Side-chain replacements in a minibinder against a deazaflavin-dependent nitroreductase

The target is a deazaflavin-dependent nitroreductase from Streptomyces.

Target sequence: MIGERLVQRVSATRGFAKVAPHVIPALDRAVHRLSRGRVLLSAQMLPGVILTSTGARSGQPRRTPLACMPEGDGWLLVGSNFGRTGHPAWTYNLLRRPAAEISWKGRDVPVTARLLEGAERADAWRRLLEFWPPYAAYQERIDREIRIFRLTRT

Starting binder sequence: DDLAEAAALAAELEEEYRRRVRESPMDDEERQNLESELLLRFRDETKARGLPSGTIVPIEFSDDGETIRFYVYYDPDNDGLFAFVFS

All structures and effects on binding described here are computed predictions, not measurements.

1. The starting binder is the first template, the design against which a variant is compared. V85A shortens a binder strand residue that rests against the target's Phe82. The variant is predicted to bind about as well as the template, which is kept. Ala85 gives up that contact and only grazes the target's Tyr138 as the binder shifts, suggesting that the valine contributes little.

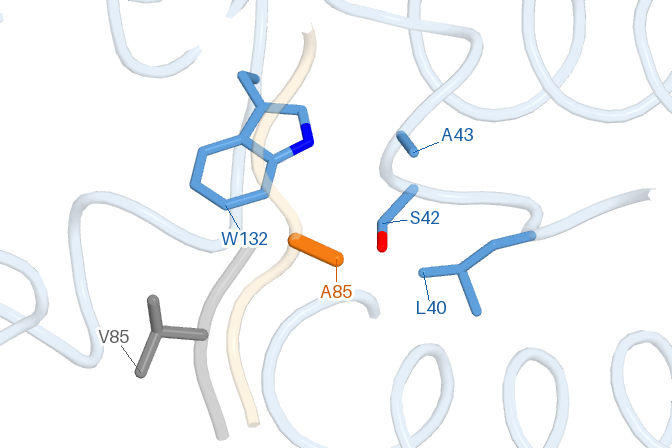
V85A near target Leu40, Ser42, Ala43 and Trp132, with the old binder laid onto the new pose, the old side chain gray, the new one orange and target residues blue. In every panel, a dashed line is a polar contact in that particular model; the text goes by what most predictions agree on, which may be fewer bonds.

2. Y71W+N78M replaces the binder's Tyr71, a strand residue touching target Leu40, and its Asn78, a loop residue touching target Pro47. Think of the pair as neutral for predicted binding, so the template stays. Trp71 finds no steady partner, while Met78 lies against target Trp104 and Lys105 and makes a backbone hydrogen bond with the latter. A loss at one site may offset a gain at the other, but the two are not tested separately.

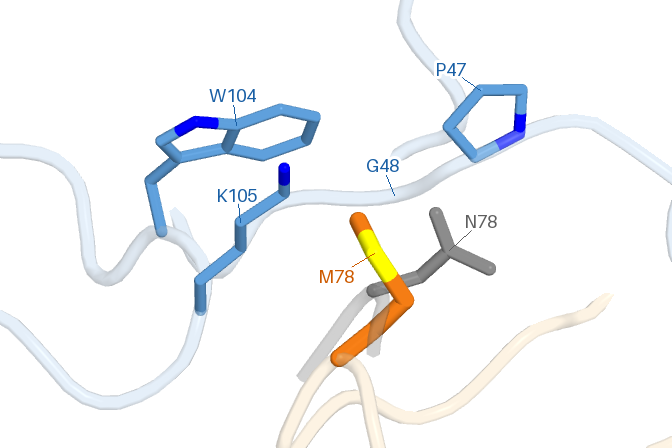
N78M with target Pro47, Gly48, Trp104 and Lys105, the old binder laid onto the new pose.

3. L39Y+P58K changes Leu39, which sits in the binder's second helix against target Pro65, and Pro58, a strand residue with no steady target contact. The predicted outcome for binding is a large loss, and neither replacement is kept. Tyr39 still meets Pro65 and Lys58 still has no partner, so the contacts do not explain the result. The bulkier ring may fit poorly, or removing the rigid proline may alter the strand.

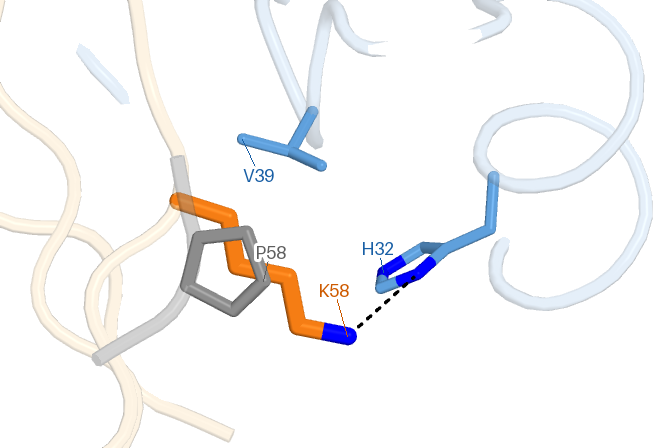
P58K with target His32 and Val39.

4. V85G removes the binder side chain that leans on target Phe82. For binding, the replacement is predicted to be beneficial, and this variant becomes the template. The backbone of Gly85 hydrogen-bonds to target Tyr138. In the adjusted pose, binder Ile56 also reaches target Val19, and binder Phe82 reaches target Met45. Since alanine brings no such gain, the likely advantage is glycine's lack of a side chain, or its backbone freedom, which lets the strand approach the tyrosine.

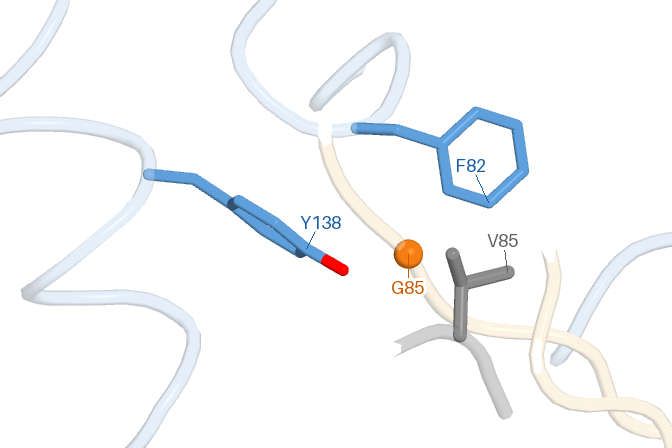
V85G with target Phe82 and Tyr138.

5. Q32M+I56L alters the binder's helical Gln32, which hydrogen-bonds to the backbone of target Ala89, and its loop residue Ile56, which touches target Val19 and Met45. As a result, predicted affinity drops sharply, and the template is retained. Met32 touches target Pro88, but its side chain cannot donate the hydrogen bond. Leu56 keeps Met45 and picks up contacts with target His32, Gly37, Val39 and Leu40. Meanwhile, binder Gly85 loses its bond to Tyr138, and binder Phe82 and Phe84 leave target Ala67 and Trp132. These losses may outweigh the new contacts, though either replacement could be responsible.

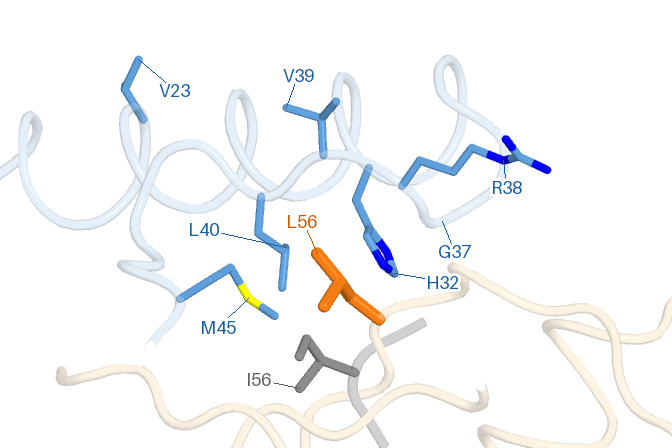
I56L with target Val23, His32, Gly37, Arg38, Val39, Leu40 and Met45.

6. A7L enlarges a residue in the binder's first helix that has no steady contact with the target. The binder's predicted hold is essentially unchanged, and so the template stands. Leu7 makes no lasting contact either, and its extra nonpolar surface presumably has nothing on the target to cover. Binder Ile56 slips off target Val19 at no evident cost.

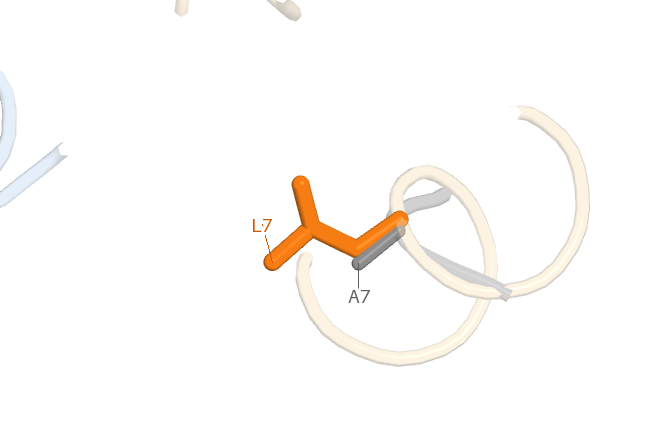
A7L, with the old binder laid onto the new pose and no target residue close enough to draw.

7. L40E puts a negative charge in the binder's second helix, where Leu40 nestles against target Ile50, Arg63 and Pro65. The variant is predicted to be a far weaker binder than the template and is discarded. Glu40 forms a salt bridge with Arg63 and still touches Ile50, but both it and binder Leu39 lose Pro65. Binder Arg43 also comes close to the like-charged Arg63. The patch probably needs nonpolar cover, and a salt bridge may not repay the cost of stripping water from a carboxylate.

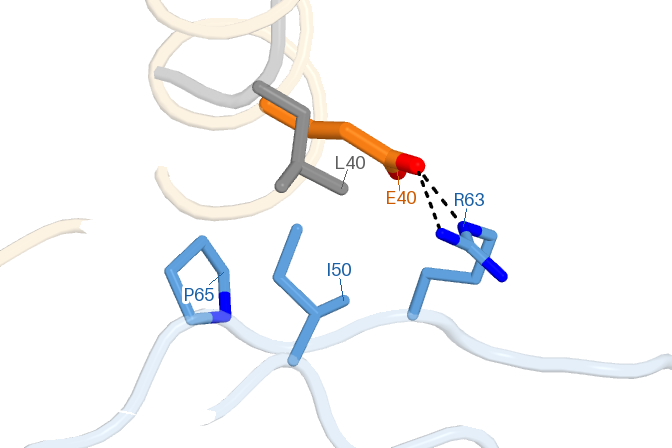
L40E with target Ile50, Arg63 and Pro65.

8. S53G+Y71H changes the binder's Ser53, a loop residue without a steady partner, and its Tyr71, which in this template touches target Val23. Think of the pair as a downgrade to predicted binding, and one that is not carried forward. The binder adopts a different pose, with Gly53 making no steady contact and His71 only brushing target Gly37 and Arg38. A looser loop or a smaller, more polar ring could each be the cause.

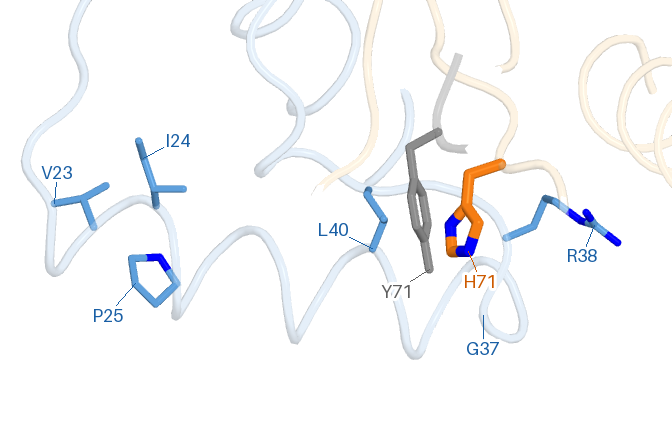
Y71H with target Val23, Ile24, Pro25, Gly37, Arg38 and Leu40.

9. I68E replaces a binder strand residue that lies against both Phe82 and Arg84 of the target. Relative to the template, the predicted outcome is a loss, and the isoleucine stays. Glu68 makes a salt bridge with Arg84 but no longer touches Phe82. As at binder position 40, pairing charges seems to be a poor exchange for nonpolar contact.

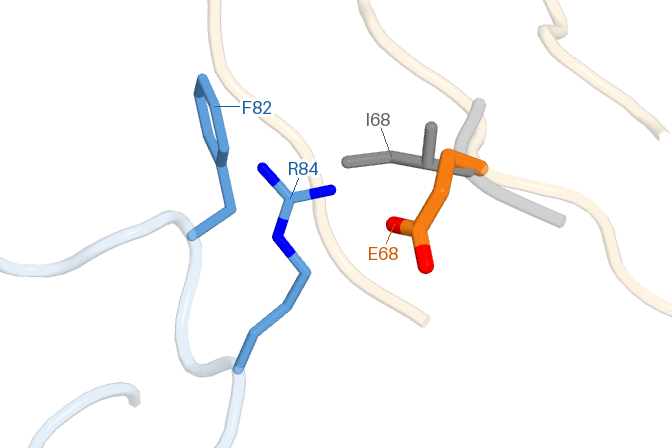
I68E with target Phe82 and Arg84.

10. G54N+I68Y changes the binder's Gly54, a loop residue that skims target Gly15, along with the same Ile68 that spans target Phe82 and Arg84. For binding, the combination is predicted to be harmful, and it is dropped. Asn54 meets target Arg38, while Tyr68 keeps Arg84 and loses Phe82. Both glutamate and tyrosine thus forfeit the phenyl ring, which suggests that isoleucine's compact, nonpolar shape suits the site. Here, however, Asn54 may share the blame.

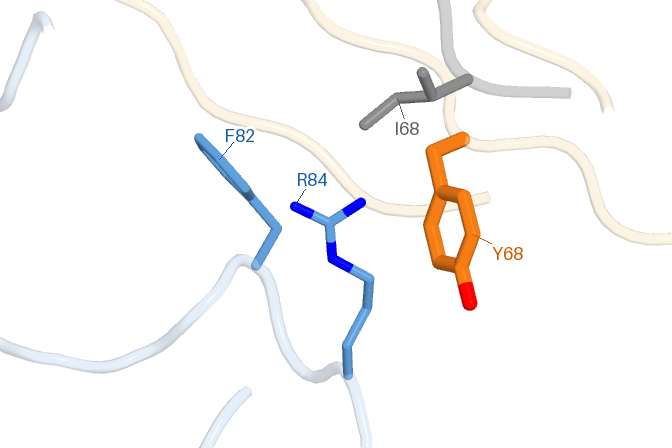
I68Y with target Phe82 and Arg84.

11. Y73A+A83V trims the binder's Tyr73, which touches target Met45, and enlarges its Ala83, which on another strand only grazes target Phe82. As a result, predicted affinity increases, and the variant becomes the template, with Gly85 retained. Ala73 has no steady target contact, while Val83 settles against target Leu66. In the shifted pose, binder Arg69 forms a salt bridge with target Asp28, and binder Tyr71 hydrogen-bonds to Asp28 and touches target Val31. Valine suits both a strand and a leucine neighbor, and removing the tyrosine may let the binder reseat, but neither replacement can be credited alone.

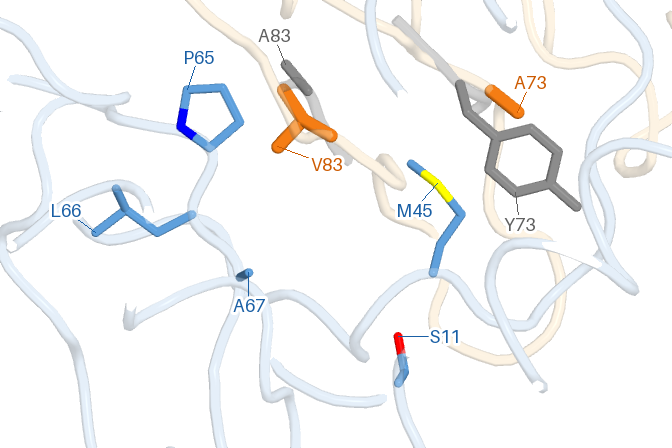
Y73A+A83V with target Ser11, Met45, Pro65, Leu66 and Ala67.

12. R69K swaps one positive side chain for another on a binder strand, where Arg69 pairs with target Asp28 and touches target His32. The predicted hold on the target is about the same, and the template is kept. Lys69 has no steady partner, and binder Tyr71 also lets go of Asp28. Binder Ile56 gains target Val23 and Leu27, and Tyr71 gains target Ala30. Either these nonpolar contacts compensate, or the bonds to Asp28 are worth little.

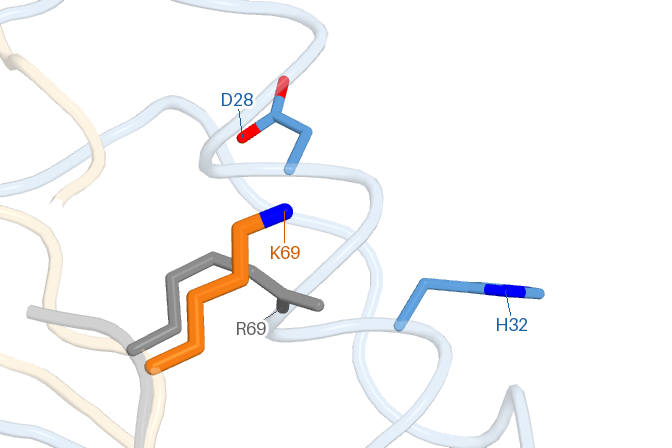
R69K with target Asp28 and His32.

13. L3T places a smaller, polar residue in the binder's first helix, where Leu3 lightly touches target Arg38 and Val39. The variant is predicted to be neither stronger nor weaker than the template, which remains in place. Thr3 makes no steady contact, so the leucine appears dispensable. Binder Arg69 and Tyr71 again part from target Asp28 as nonpolar contacts form elsewhere, a further sign that those bonds are optional.

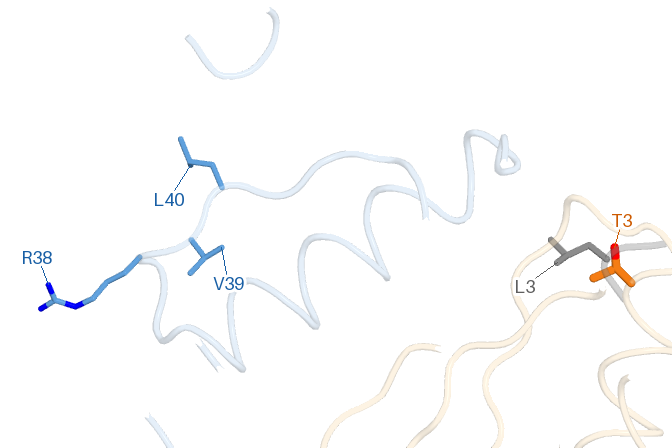
L3T with target Arg38, Val39 and Leu40.

14. D79R reverses the charge of a binder strand residue that makes only glancing contact with target Gly106. Think of it as a downgrade to modelled binding, leaving the template as it is. Arg79 merely brushes target Gly48, while binder Ile56 loses target Met45 and the bonds to target Asp28 disappear. The local contacts explain little. One possibility is that a positive charge is unwelcome near this part of the target, which includes Lys105.

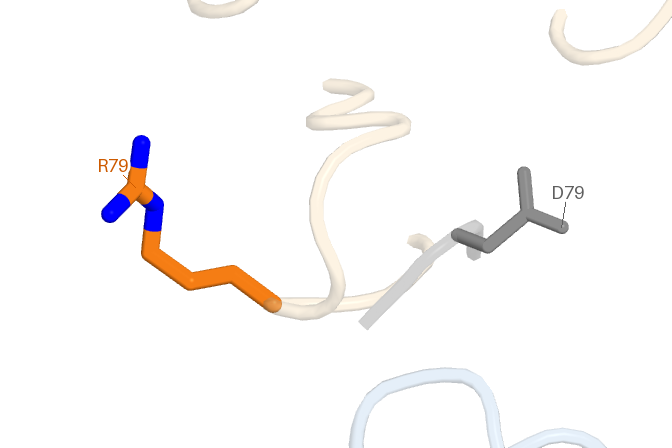
D79R, with the old binder laid onto the new pose and no target residue close enough to draw.

15. G85Y puts a large ring where the binder's glycine backbone hydrogen-bonds to target Tyr138. The predicted outcome for binding is a loss, and Gly85 is retained. Tyr85 lies against target Leu40, Ser42 and Ala43, but the bond to Tyr138 is gone, and binder Arg43 moves near the like-charged target Arg63. Valine, alanine and tyrosine all lack that hydrogen bond, supporting the inference that this position does best without a side chain.

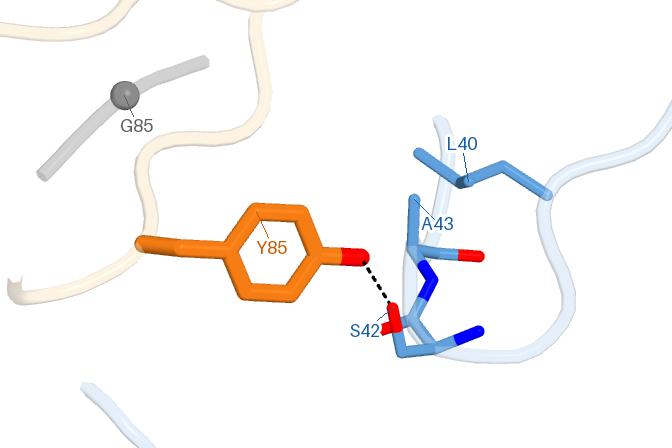
G85Y with target Leu40, Ser42 and Ala43, the old binder laid onto the new pose.

16. I56N makes a binder loop residue polar where it rests on target Leu41 and Met45. The replacement is predicted to be very harmful to binding and is not kept. Asn56 hydrogen-bonds to target His32 and touches target Leu40, but leaves both former partners, and the binder's bonds to target Asp28 are also lost. An amide is probably a poor cover for this greasy surface. Leucine also draws the loop to His32 in the much weaker predicted binder of variant 5, so shape may matter too, although Q32M clouds that comparison.

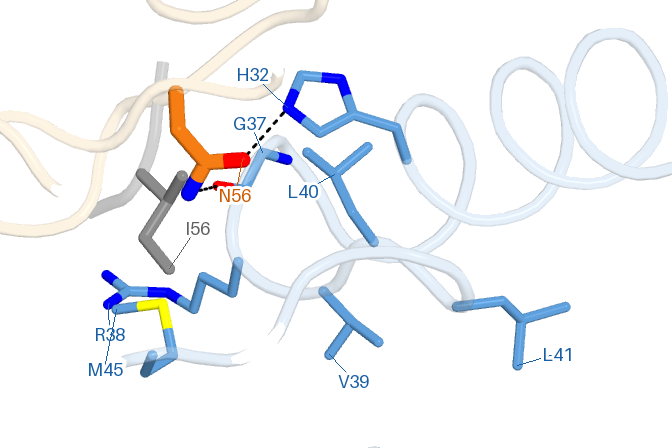
I56N with target His32, Gly37, Arg38, Val39, Leu40, Leu41 and Met45.

The best design overall is variant 11, which carries Y73A+A83V+V85G. It is predicted to bind far better than the starting binder, and its interface is modelled with confidence.

Final binder sequence: DDLAEAAALAAELEEEYRRRVRESPMDDEERQNLESELLLRFRDETKARGLPSGTIVPIEFSDDGETIRFYVAYDPDNDGLFVFGFS

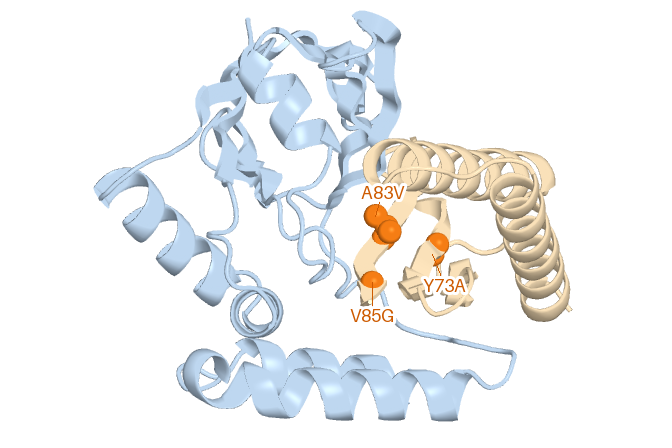
The whole final complex, with the target pale blue, the binder pale orange and the side chains that differ from the start shown as orange spheres.

For this target, the predictions favor well-fitted nonpolar side chains at the main contacts. These are binder Leu40 against target Ile50, Arg63 and Pro65, binder Ile56 against target Leu41 and Met45, and binder Ile68 against target Phe82 and Arg84. They favor glycine at binder position 85, where the backbone can reach target Tyr138, and, as a pair, alanine at 73 with valine at 83, the valine meeting target Leu66. Binder Leu39 on target Pro65 and binder Gln32 on the backbone of target Ala89 are prudent to keep, though each is changed only alongside another residue.

The modelled interface also includes salt bridges from binder Asp27 and Glu29 to target Arg57 and from binder Glu35 to target Arg84. Binder Phe70, Leu81, Phe82, Phe84 and Phe86 add nonpolar cover, but none of these acidic or nonpolar residues is tested by replacement. Binder positions 3, 7 and 69 tolerate the changes tried.

The predictions argue against glutamate at binder position 40 or 68, even when it gains a salt bridge, and against asparagine at 56, arginine at 79 and bulk at 85. On this surface, they favor preserving close nonpolar contact over trading it for a new polar bond.